# A helical minibinder on a putative quinol monooxygenase

The binder covered a surface where helices meet a stretch of β-strand and its adjoining loop, on a putative quinol monooxygenase from Pseudonocardia sp. The structures and binding effects described here all came from computation, not from measurement.

Target sequence: MFDSPTPPTLLAKLTALPGKDNEVAALLAELAQEVRAEPGNVVFTVHRLRDDQNVFLVYEVYEDEHAFRAHMSTTHGLTFNERIETLVEGGASQLTWLTSNDT

Starting binder: SEADEIQLRSIYYMLKNIRPQLEIPNVDPEHVRRMLEDLRRELEEMEAAGGHSERIREMIEHNLRMVEELMERLEEVEREMRRRGELP

Predicted starting complex, target first:
């Protein structure tokens, strides 16, 4: 798994609890700036569903497995994960791993 | 040590992120199993190295319990998928 032949690519879904969407949005905006500065991050773009402002989707690409593990160990990443424990459904991001359909 | 604590916190959040993956309709159980096995191996290697503070030992034990709970849930998901003909 962590030894995948393609760059780790994932979609992270966060669903803010009632009344918490603006706080989650602010935390994601701060996180995005820090993640994009990581040497191994290729893409980190944050989106919200048009029809449900509580739902955030983050598209992420890292250079390799080591870069993704480094991302998970950053202070900004650990701090973000701790802060959202009380702000989103399930207390964590829901990750969906992707493979490219492009050539 | 501080490095051990950082490693254990990263594993903890990776494990928390795995639980919702088990509940998506088209989960890939082999993918999830490999993630859990890799994290378990990492935790077992830390445990075997020894020399840890009480706090670090407690974090290792907690993470290992999370792995076991998620492995049990994975096995349930696999059985359900087999009943529905979605796995061999």
């Amino acid at each position: 798994m962590f030894d995948s032949p393609t760059p780790p690519t994932l979609l992270a879904k966060l669903t803010a609890l009632p009344g918490k969407d603006n706080e989650v949005a602010a935390l994601l905006a701060e996180l995005a700036q820090e993640v994009r500065a990581e040497p191994g991050n290729v893409v980190f773009t944050v989106h919200r569903l048009r029809d449900d402002q509580n739902v955030f989707l983050v598209y992420e690409v890292y250079e390799d497995e080591h870069a993704f593990r480094a991302h998970m160990s950053t202070t900004h990443g650990l701090t973000f994960n701790e802060r959202i424990e009380t702000l989103v459904e399930g207390g964590a991001s829901q990750l969906t791993w992707l493979t490219s359909n492009d050539t | 040590s501080e490095a051990d604590e950082i490693q254990l916190r990263s594993i903890y959040y990776m494990l928390k992120n795995i639980r919702p993956q088990l509940e998506i309709p088209n989960v890939d159980p082999e993918h999830v199993r490999r993630m859990l096995e890799d994290l378990r191996r990492e935790l077992e290697e830390m445990e075997a190295a020894g020399g840890h503070s009480e706090r670090i030992r407690e974090m290792i034990e907690h993470n290992l319990r999370m792995v076991e709970e998620l492995m049990e849930r994975l096995e349930e998901v696999e059985r359900e998928m087999r009943r529905r003909g979605e796995l061999p």

The binder's first helix ran across the target's Met72, Ser73 and Leu78 toward the strand at Gln94 and Leu95, while its second helix faced the target's Arg69 and Trp97. Every change was made in the binder, and each mutant was compared with the running best.

## The middle and end of the first helix

K16N+N17H+E42Y altered the binder's Lys16, which paired with the target's Glu85 and touched Gly91 and Ala92; its Asn17, which lay against target Leu95; and its Glu42, which paired with target Arg69. The mutant ranked far lower. No reliable binding pose emerged. Removing salt bridges on both helices may have been costly, but no single change could be blamed.

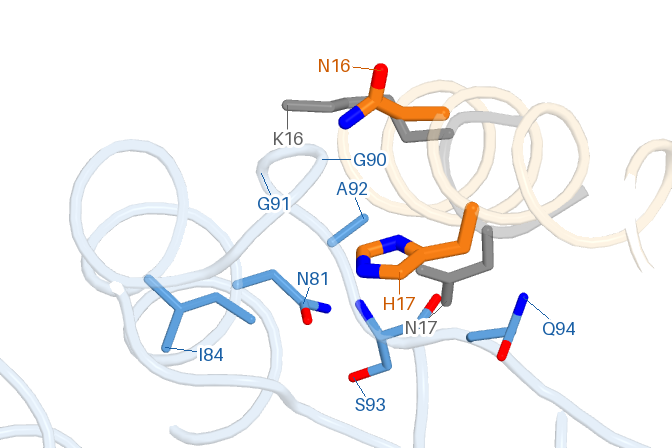
K16N and N17H laid onto the earlier pose near target Asn81, Gly91 and Ala92, with old side chains gray, new ones orange and target residues blue. In every panel, a dashed line is a polar contact in that particular model; the text goes by what most predictions agree on, which may be fewer bonds.

S10L enlarged a binder serine that sat against the target's Met72 and Ser73. Computed binding went down sharply. The model could not place this mutant with confidence, which suggested that leucine was too bulky where the helices approached closely.

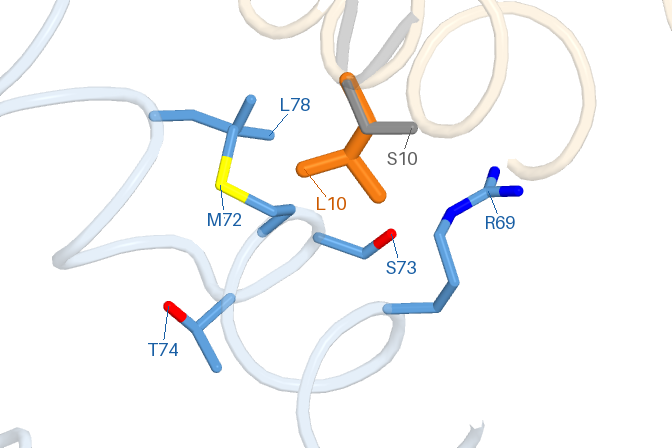
S10L laid onto the earlier pose, beside target Met72 and Ser73.

M14F replaced a binder methionine nestled among the target's Phe2, Arg69 and Met72. It was predicted to weaken binding. The ring reached target Phe68, Arg69 and Trp97 instead, and binder Pro20 lost its backbone hydrogen bond to target Gln94. Although polar contacts formed elsewhere, the rigid ring probably fitted less well than flexible methionine.

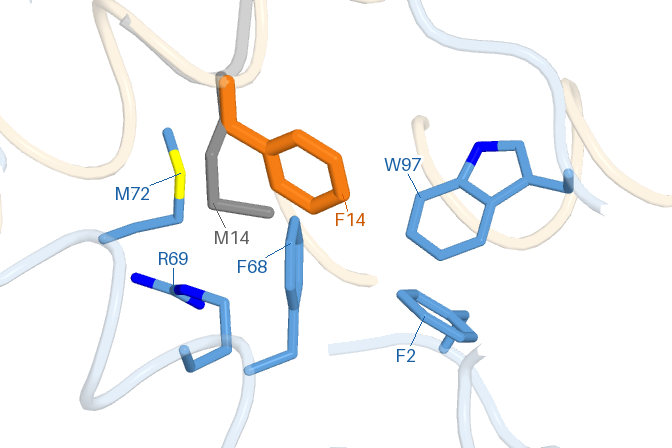
M14F among target Phe2, Phe68, Arg69, Met72 and Trp97.

Q21E put a negative charge on a binder side chain that rested on the target's Leu95. Predicted binding was greatly improved, and this mutant became the running best. Glu21 only grazed target Leu95 and Trp97, so its contacts did not explain the gain.

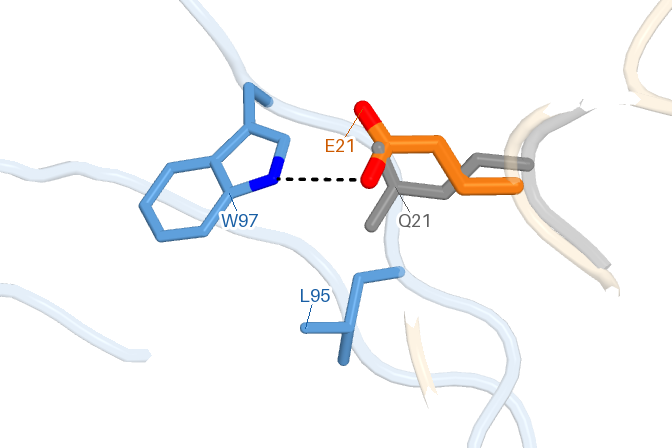
Q21E beside target Leu95 and Trp97.

## Contacts with the target's strand and helices

N17I+H31Q+E42R changed the binder residues touching the target's Leu95, Trp97 and Arg69, respectively. It ranked much lower, with no dependable pose. Arginine at binder position 42 would have faced another positive charge, a plausible source of trouble, though the other changes may have contributed.

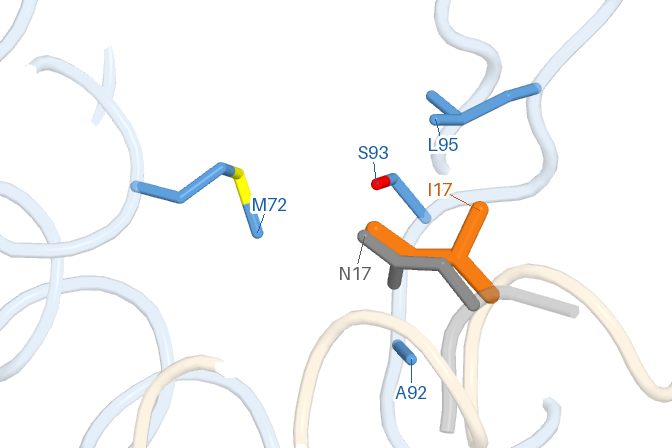
N17I near target Met72, Ala92, Ser93 and Leu95.

K16A trimmed the binder lysine that formed a salt bridge with the target's Glu85 and a hydrogen bond to its Gly91 backbone. Predicted binding was reduced. Alanine merely brushed target Ala92, and in this background nothing appeared to make up for the lost polar contacts.

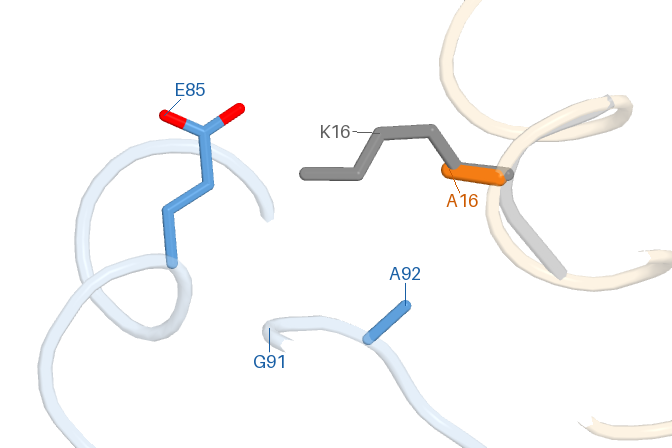
K16A near target Glu85, Gly91 and Ala92.

H31Q, now alone, removed a binder histidine that leaned on the target's Trp97. The change was predicted to be harmful. Glutamine made only glancing contact with target Met1 and Trp97, so histidine's flat ring was probably the better partner for the indole.

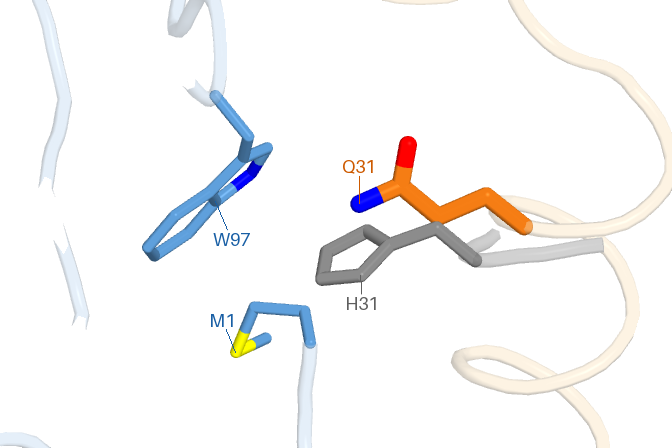
H31Q beside target Met1 and Trp97.

Y13F+M14F+N17Q began from a binder in which Tyr13 covered the target's Leu78, Asn81 and Glu82 and hydrogen-bonded to Glu85, Met14 touched target Arg69 and Met72, and Asn17 touched target Leu95. Computed binding went down steeply. Phe13 kept the packing without the hydrogen bond, Phe14 again reached target Phe68 and Trp97, and Gln17 added a hydrogen bond to target Ser93. Binder Ile6 and Ser10 lost packing, hinting at a shifted helix. M14F had already ranked lower alone, but each change's share here was unresolved.

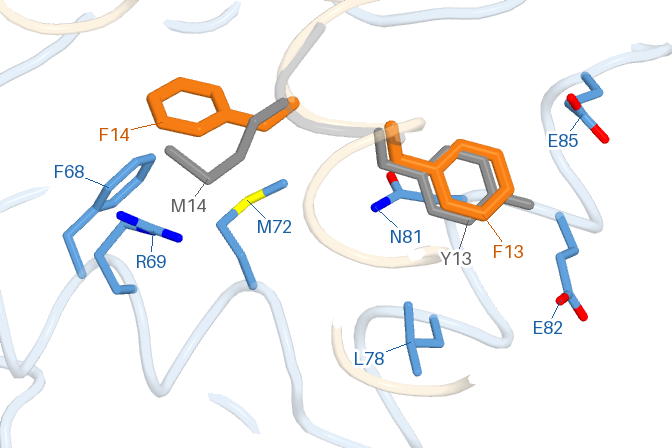
Y13F and M14F against target Phe68, Met72, Leu78 and Glu85.

## The second helix

L39Y placed a larger, aromatic side chain where the binder's leucine just reached the target's Arg69. This mutant ranked lower. Tyrosine made no closer contact, while binder Met14 moved off target Arg69 and onto Phe68, so the ring may have disturbed neighbouring packing.

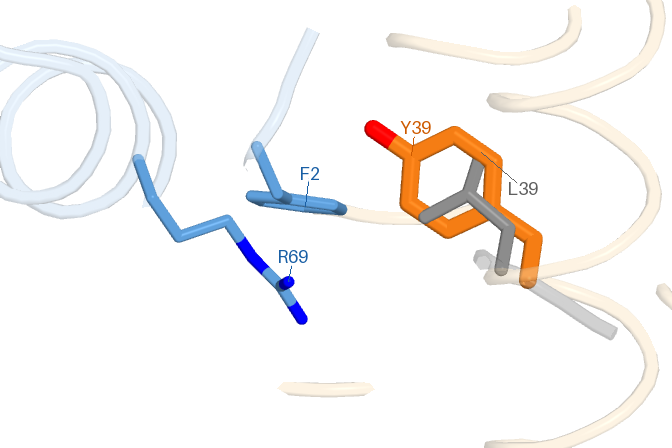
L39Y near target Phe2 and Arg69.

E42A removed the binder carboxylate that paired with the target's Arg69. It was predicted to weaken binding greatly. Alanine made no lasting contact, and binder Ser10 slipped off target Met72 while gaining a hydrogen bond to Ser73. The salt bridge seemed to be an anchor, consistent with both earlier mutants that had replaced Glu42.

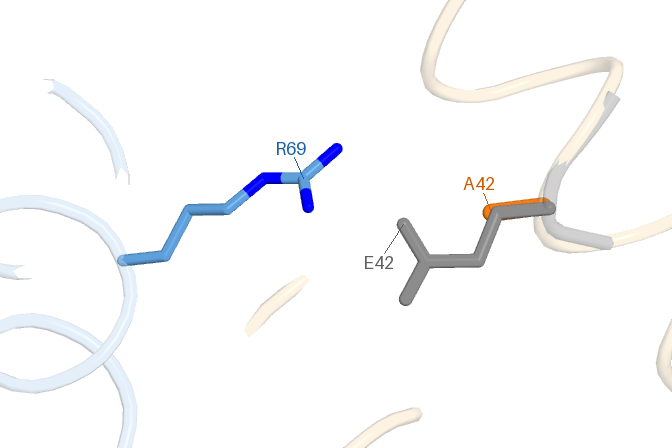
E42A opposite target Arg69.

R34A shortened a binder arginine that had no persistent contact with the target. Predicted binding was essentially unchanged, and the change was not kept. Alanine also stayed clear of the target, so there had apparently been little to lose.

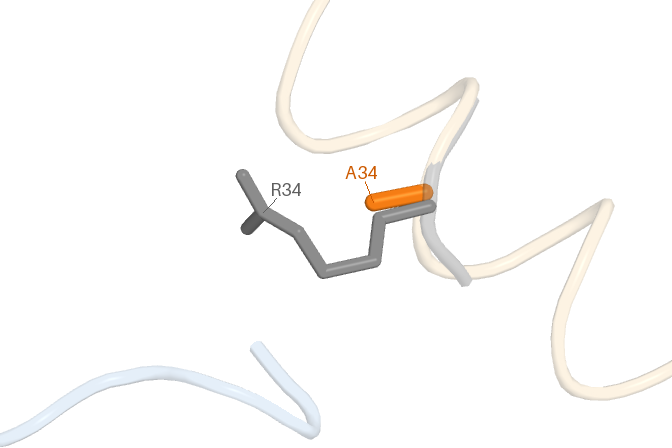
R34A, with no target residue close enough to be drawn.

## The loop and strand edge

P20N replaced the binder proline that lay against the target's Gln94 and hydrogen-bonded to it through the backbone. Computed binding went up, and Asn20 joined Glu21 in the running best. Asparagine kept those contacts and added hydrogen bonds to the backbone of target Ala92 and Ser93. Its small amide probably suited the exposed peptide groups of that loop, to which a proline side chain cannot hydrogen-bond.

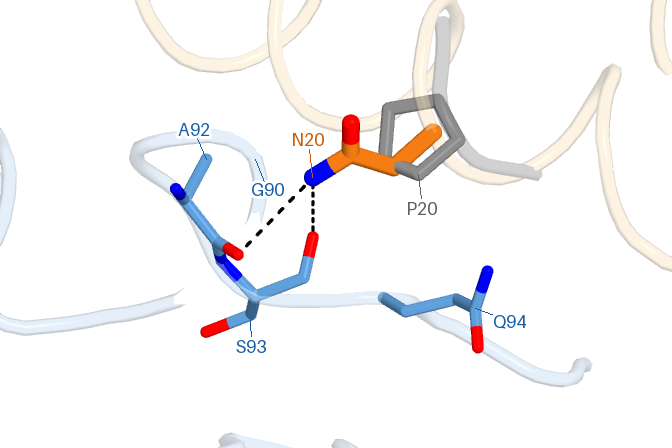
P20N beside target Gly90, Ala92, Ser93 and Gln94.

A3E added a charge near the binder's N-terminus, where alanine had no regular target contact. The mutant ranked about the same and was set aside. Glutamate found no partner on the target either.

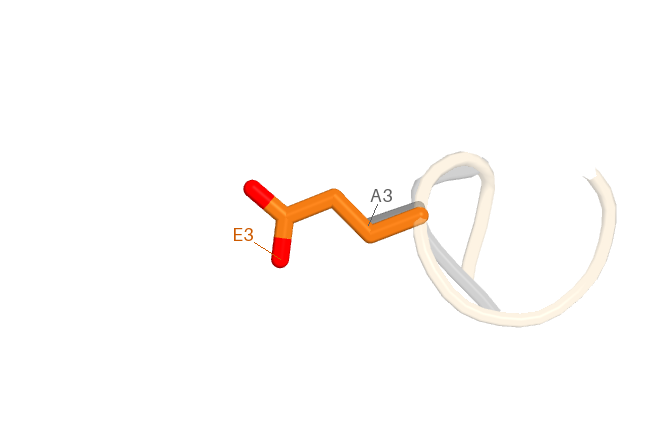
A3E, with no target residue within drawing distance.

N20Y+E21W+D38Y made three binder residues aromatic. Asn20 had been hydrogen-bonding along the target's Ala92 to Gln94; Glu21 by now touched target Leu95 and hydrogen-bonded to Trp97; and Asp38 skimmed target Phe2. Predicted binding was severely reduced. No convincing pose remained, perhaps because the rings crowded the interface and displaced its hydrogen bonds, though their effects could not be separated.

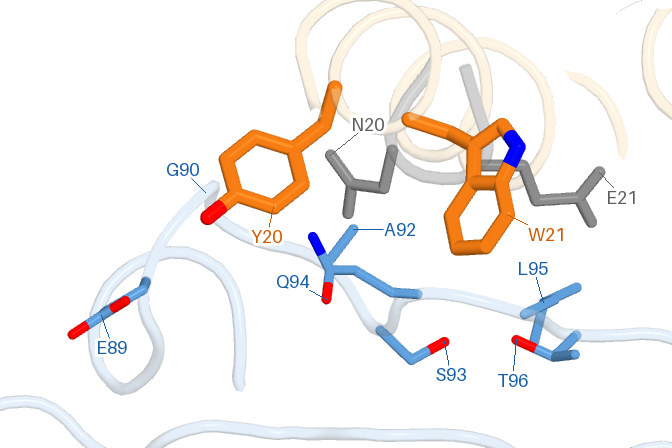
N20Y and E21W along target residues Glu89, Gly90 and Ala92 to Thr96.

K16A+I24L+R34M changed the binder's Lys16, which contacted the target's Glu85, Gly91 and Ala92; its Ile24, which lay on target Gln94; and its Arg34, which at this stage paired with target Asp3. The mutant ranked higher, and all three changes entered the running best. Ala16 hardly reached target Ala92, Leu24 stayed on Gln94, and Met34 had no stable contact. Binder Tyr13 gained a hydrogen bond to target Glu85.

That bond, or Asn20's hold on the loop, may have made the lysine dispensable, although K16A alone had earlier been predicted to be harmful. A better fit by leucine was also possible, but no mutant isolated the cause.

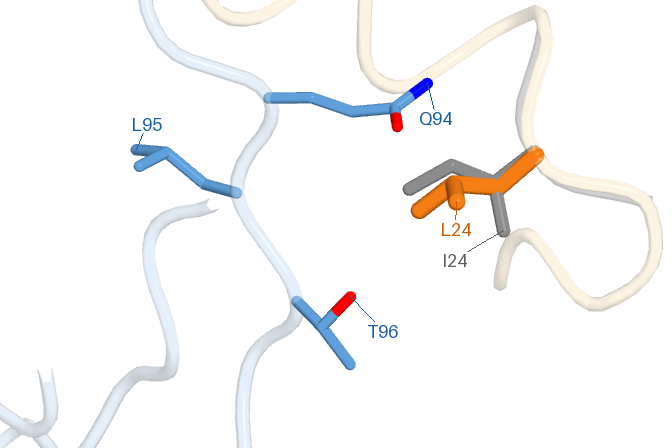
I24L beside target Gln94, Leu95 and Thr96.

## The early first helix and the third helix

R9K exchanged one long, positive binder side chain for another at a position resting on the target's Leu78. It was predicted to be harmless, but was not adopted. Lysine kept the contact, presumably because either aliphatic stem could cover the leucine.

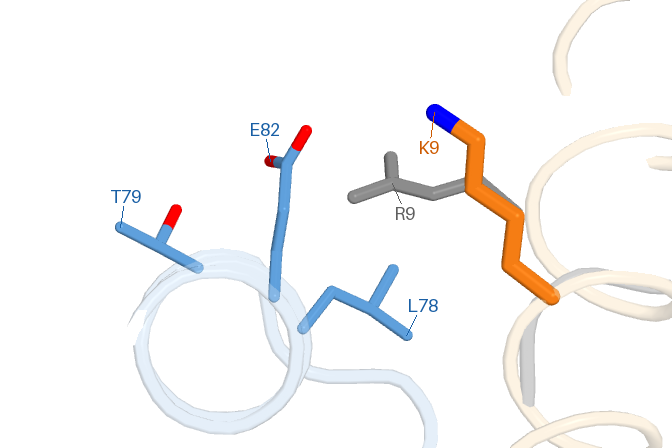
R9K near target Leu78, Thr79 and Glu82.

A3E was tried again on the newer running best, where binder Ala3 still lay away from the target. Computed binding hardly moved, and alanine was retained. Glutamate again formed no consistent contact.

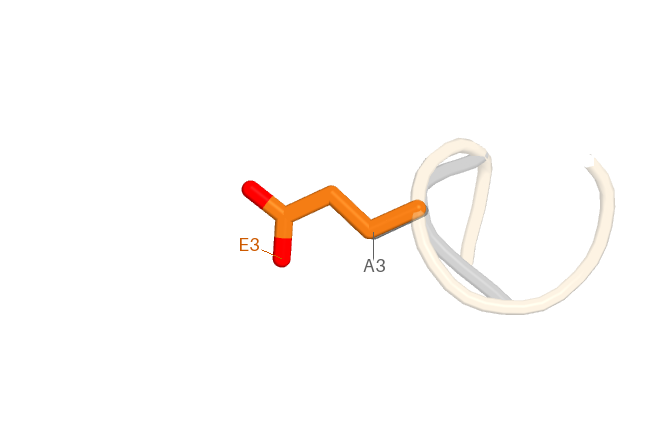
A3E in the later background, with no target residue near enough to show.

Y13Q removed the binder ring that spread over the target's Leu78, Asn81, Glu82 and Glu85, hydrogen-bonding to Glu85 and the Glu82 backbone. Predicted binding was reduced. Glutamine touched only target Met72 and Asn81, and evidently could not reproduce tyrosine's combination of a broad face and a far-reaching hydroxyl.

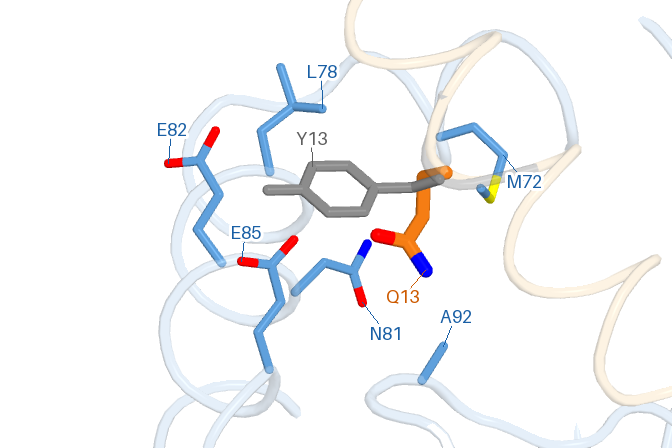
Y13Q among target Met72, Leu78, Asn81, Glu82 and Glu85.

E75R reversed a charge on the binder's third helix, at a position with no sustained target contact. The mutant ranked about level with the running best and was not carried forward. Arginine likewise remained outside the interface.

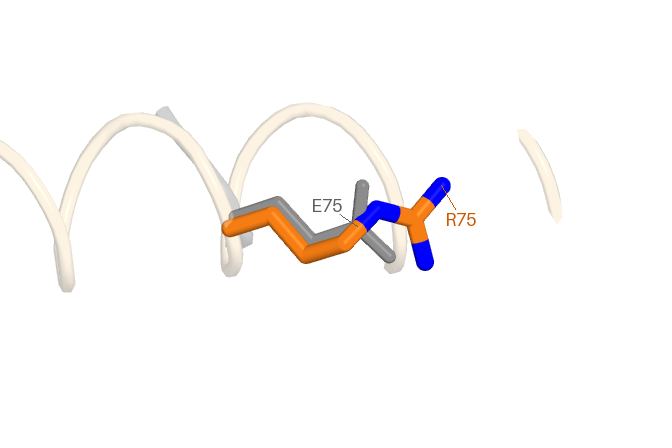
E75R, with no target residue close enough to appear.

## What this target wants

The best design overall carried K16A+P20N+Q21E+I24L+R34M. It ranked far higher than the start, and its interface was predicted with confidence.

Final binder: SEADEIQLRSIYYMLANIRNELELPNVDPEHVRMMLEDLRRELEEMEAAGGHSERIREMIEHNLRMVEELMERLEEVEREMRRRGELP

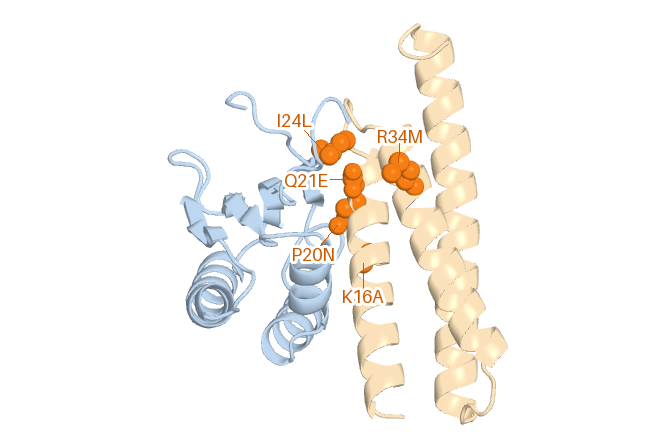
The final complex, with the target pale blue, the binder pale orange and side chains that differ from the start as orange spheres.

Against the target's helices, the predictions favored a small serine at binder position 10, tyrosine at 13 to cover target Leu78 and hydrogen-bond to Glu85, flexible methionine at 14 over target Met72, and glutamate at 42 to pair with target Arg69. Along the loop and strand, they favored asparagine at binder position 20 to engage the target backbone, with glutamate at 21 and histidine at 31 beside target Trp97. Binder Asn17 and Leu24 covered target Leu95 and Gln94, but neither position was tested alone.

Binder position 9 accepted arginine or lysine, positions 3, 34 and 75 tolerated the changes tried, and the value of Lys16 depended on its context. The predictions argued against extra bulk at binder positions 10, 14 and 39, against giving up the rings at 13 and 31, and strongly against losing the salt bridge to the target's Arg69.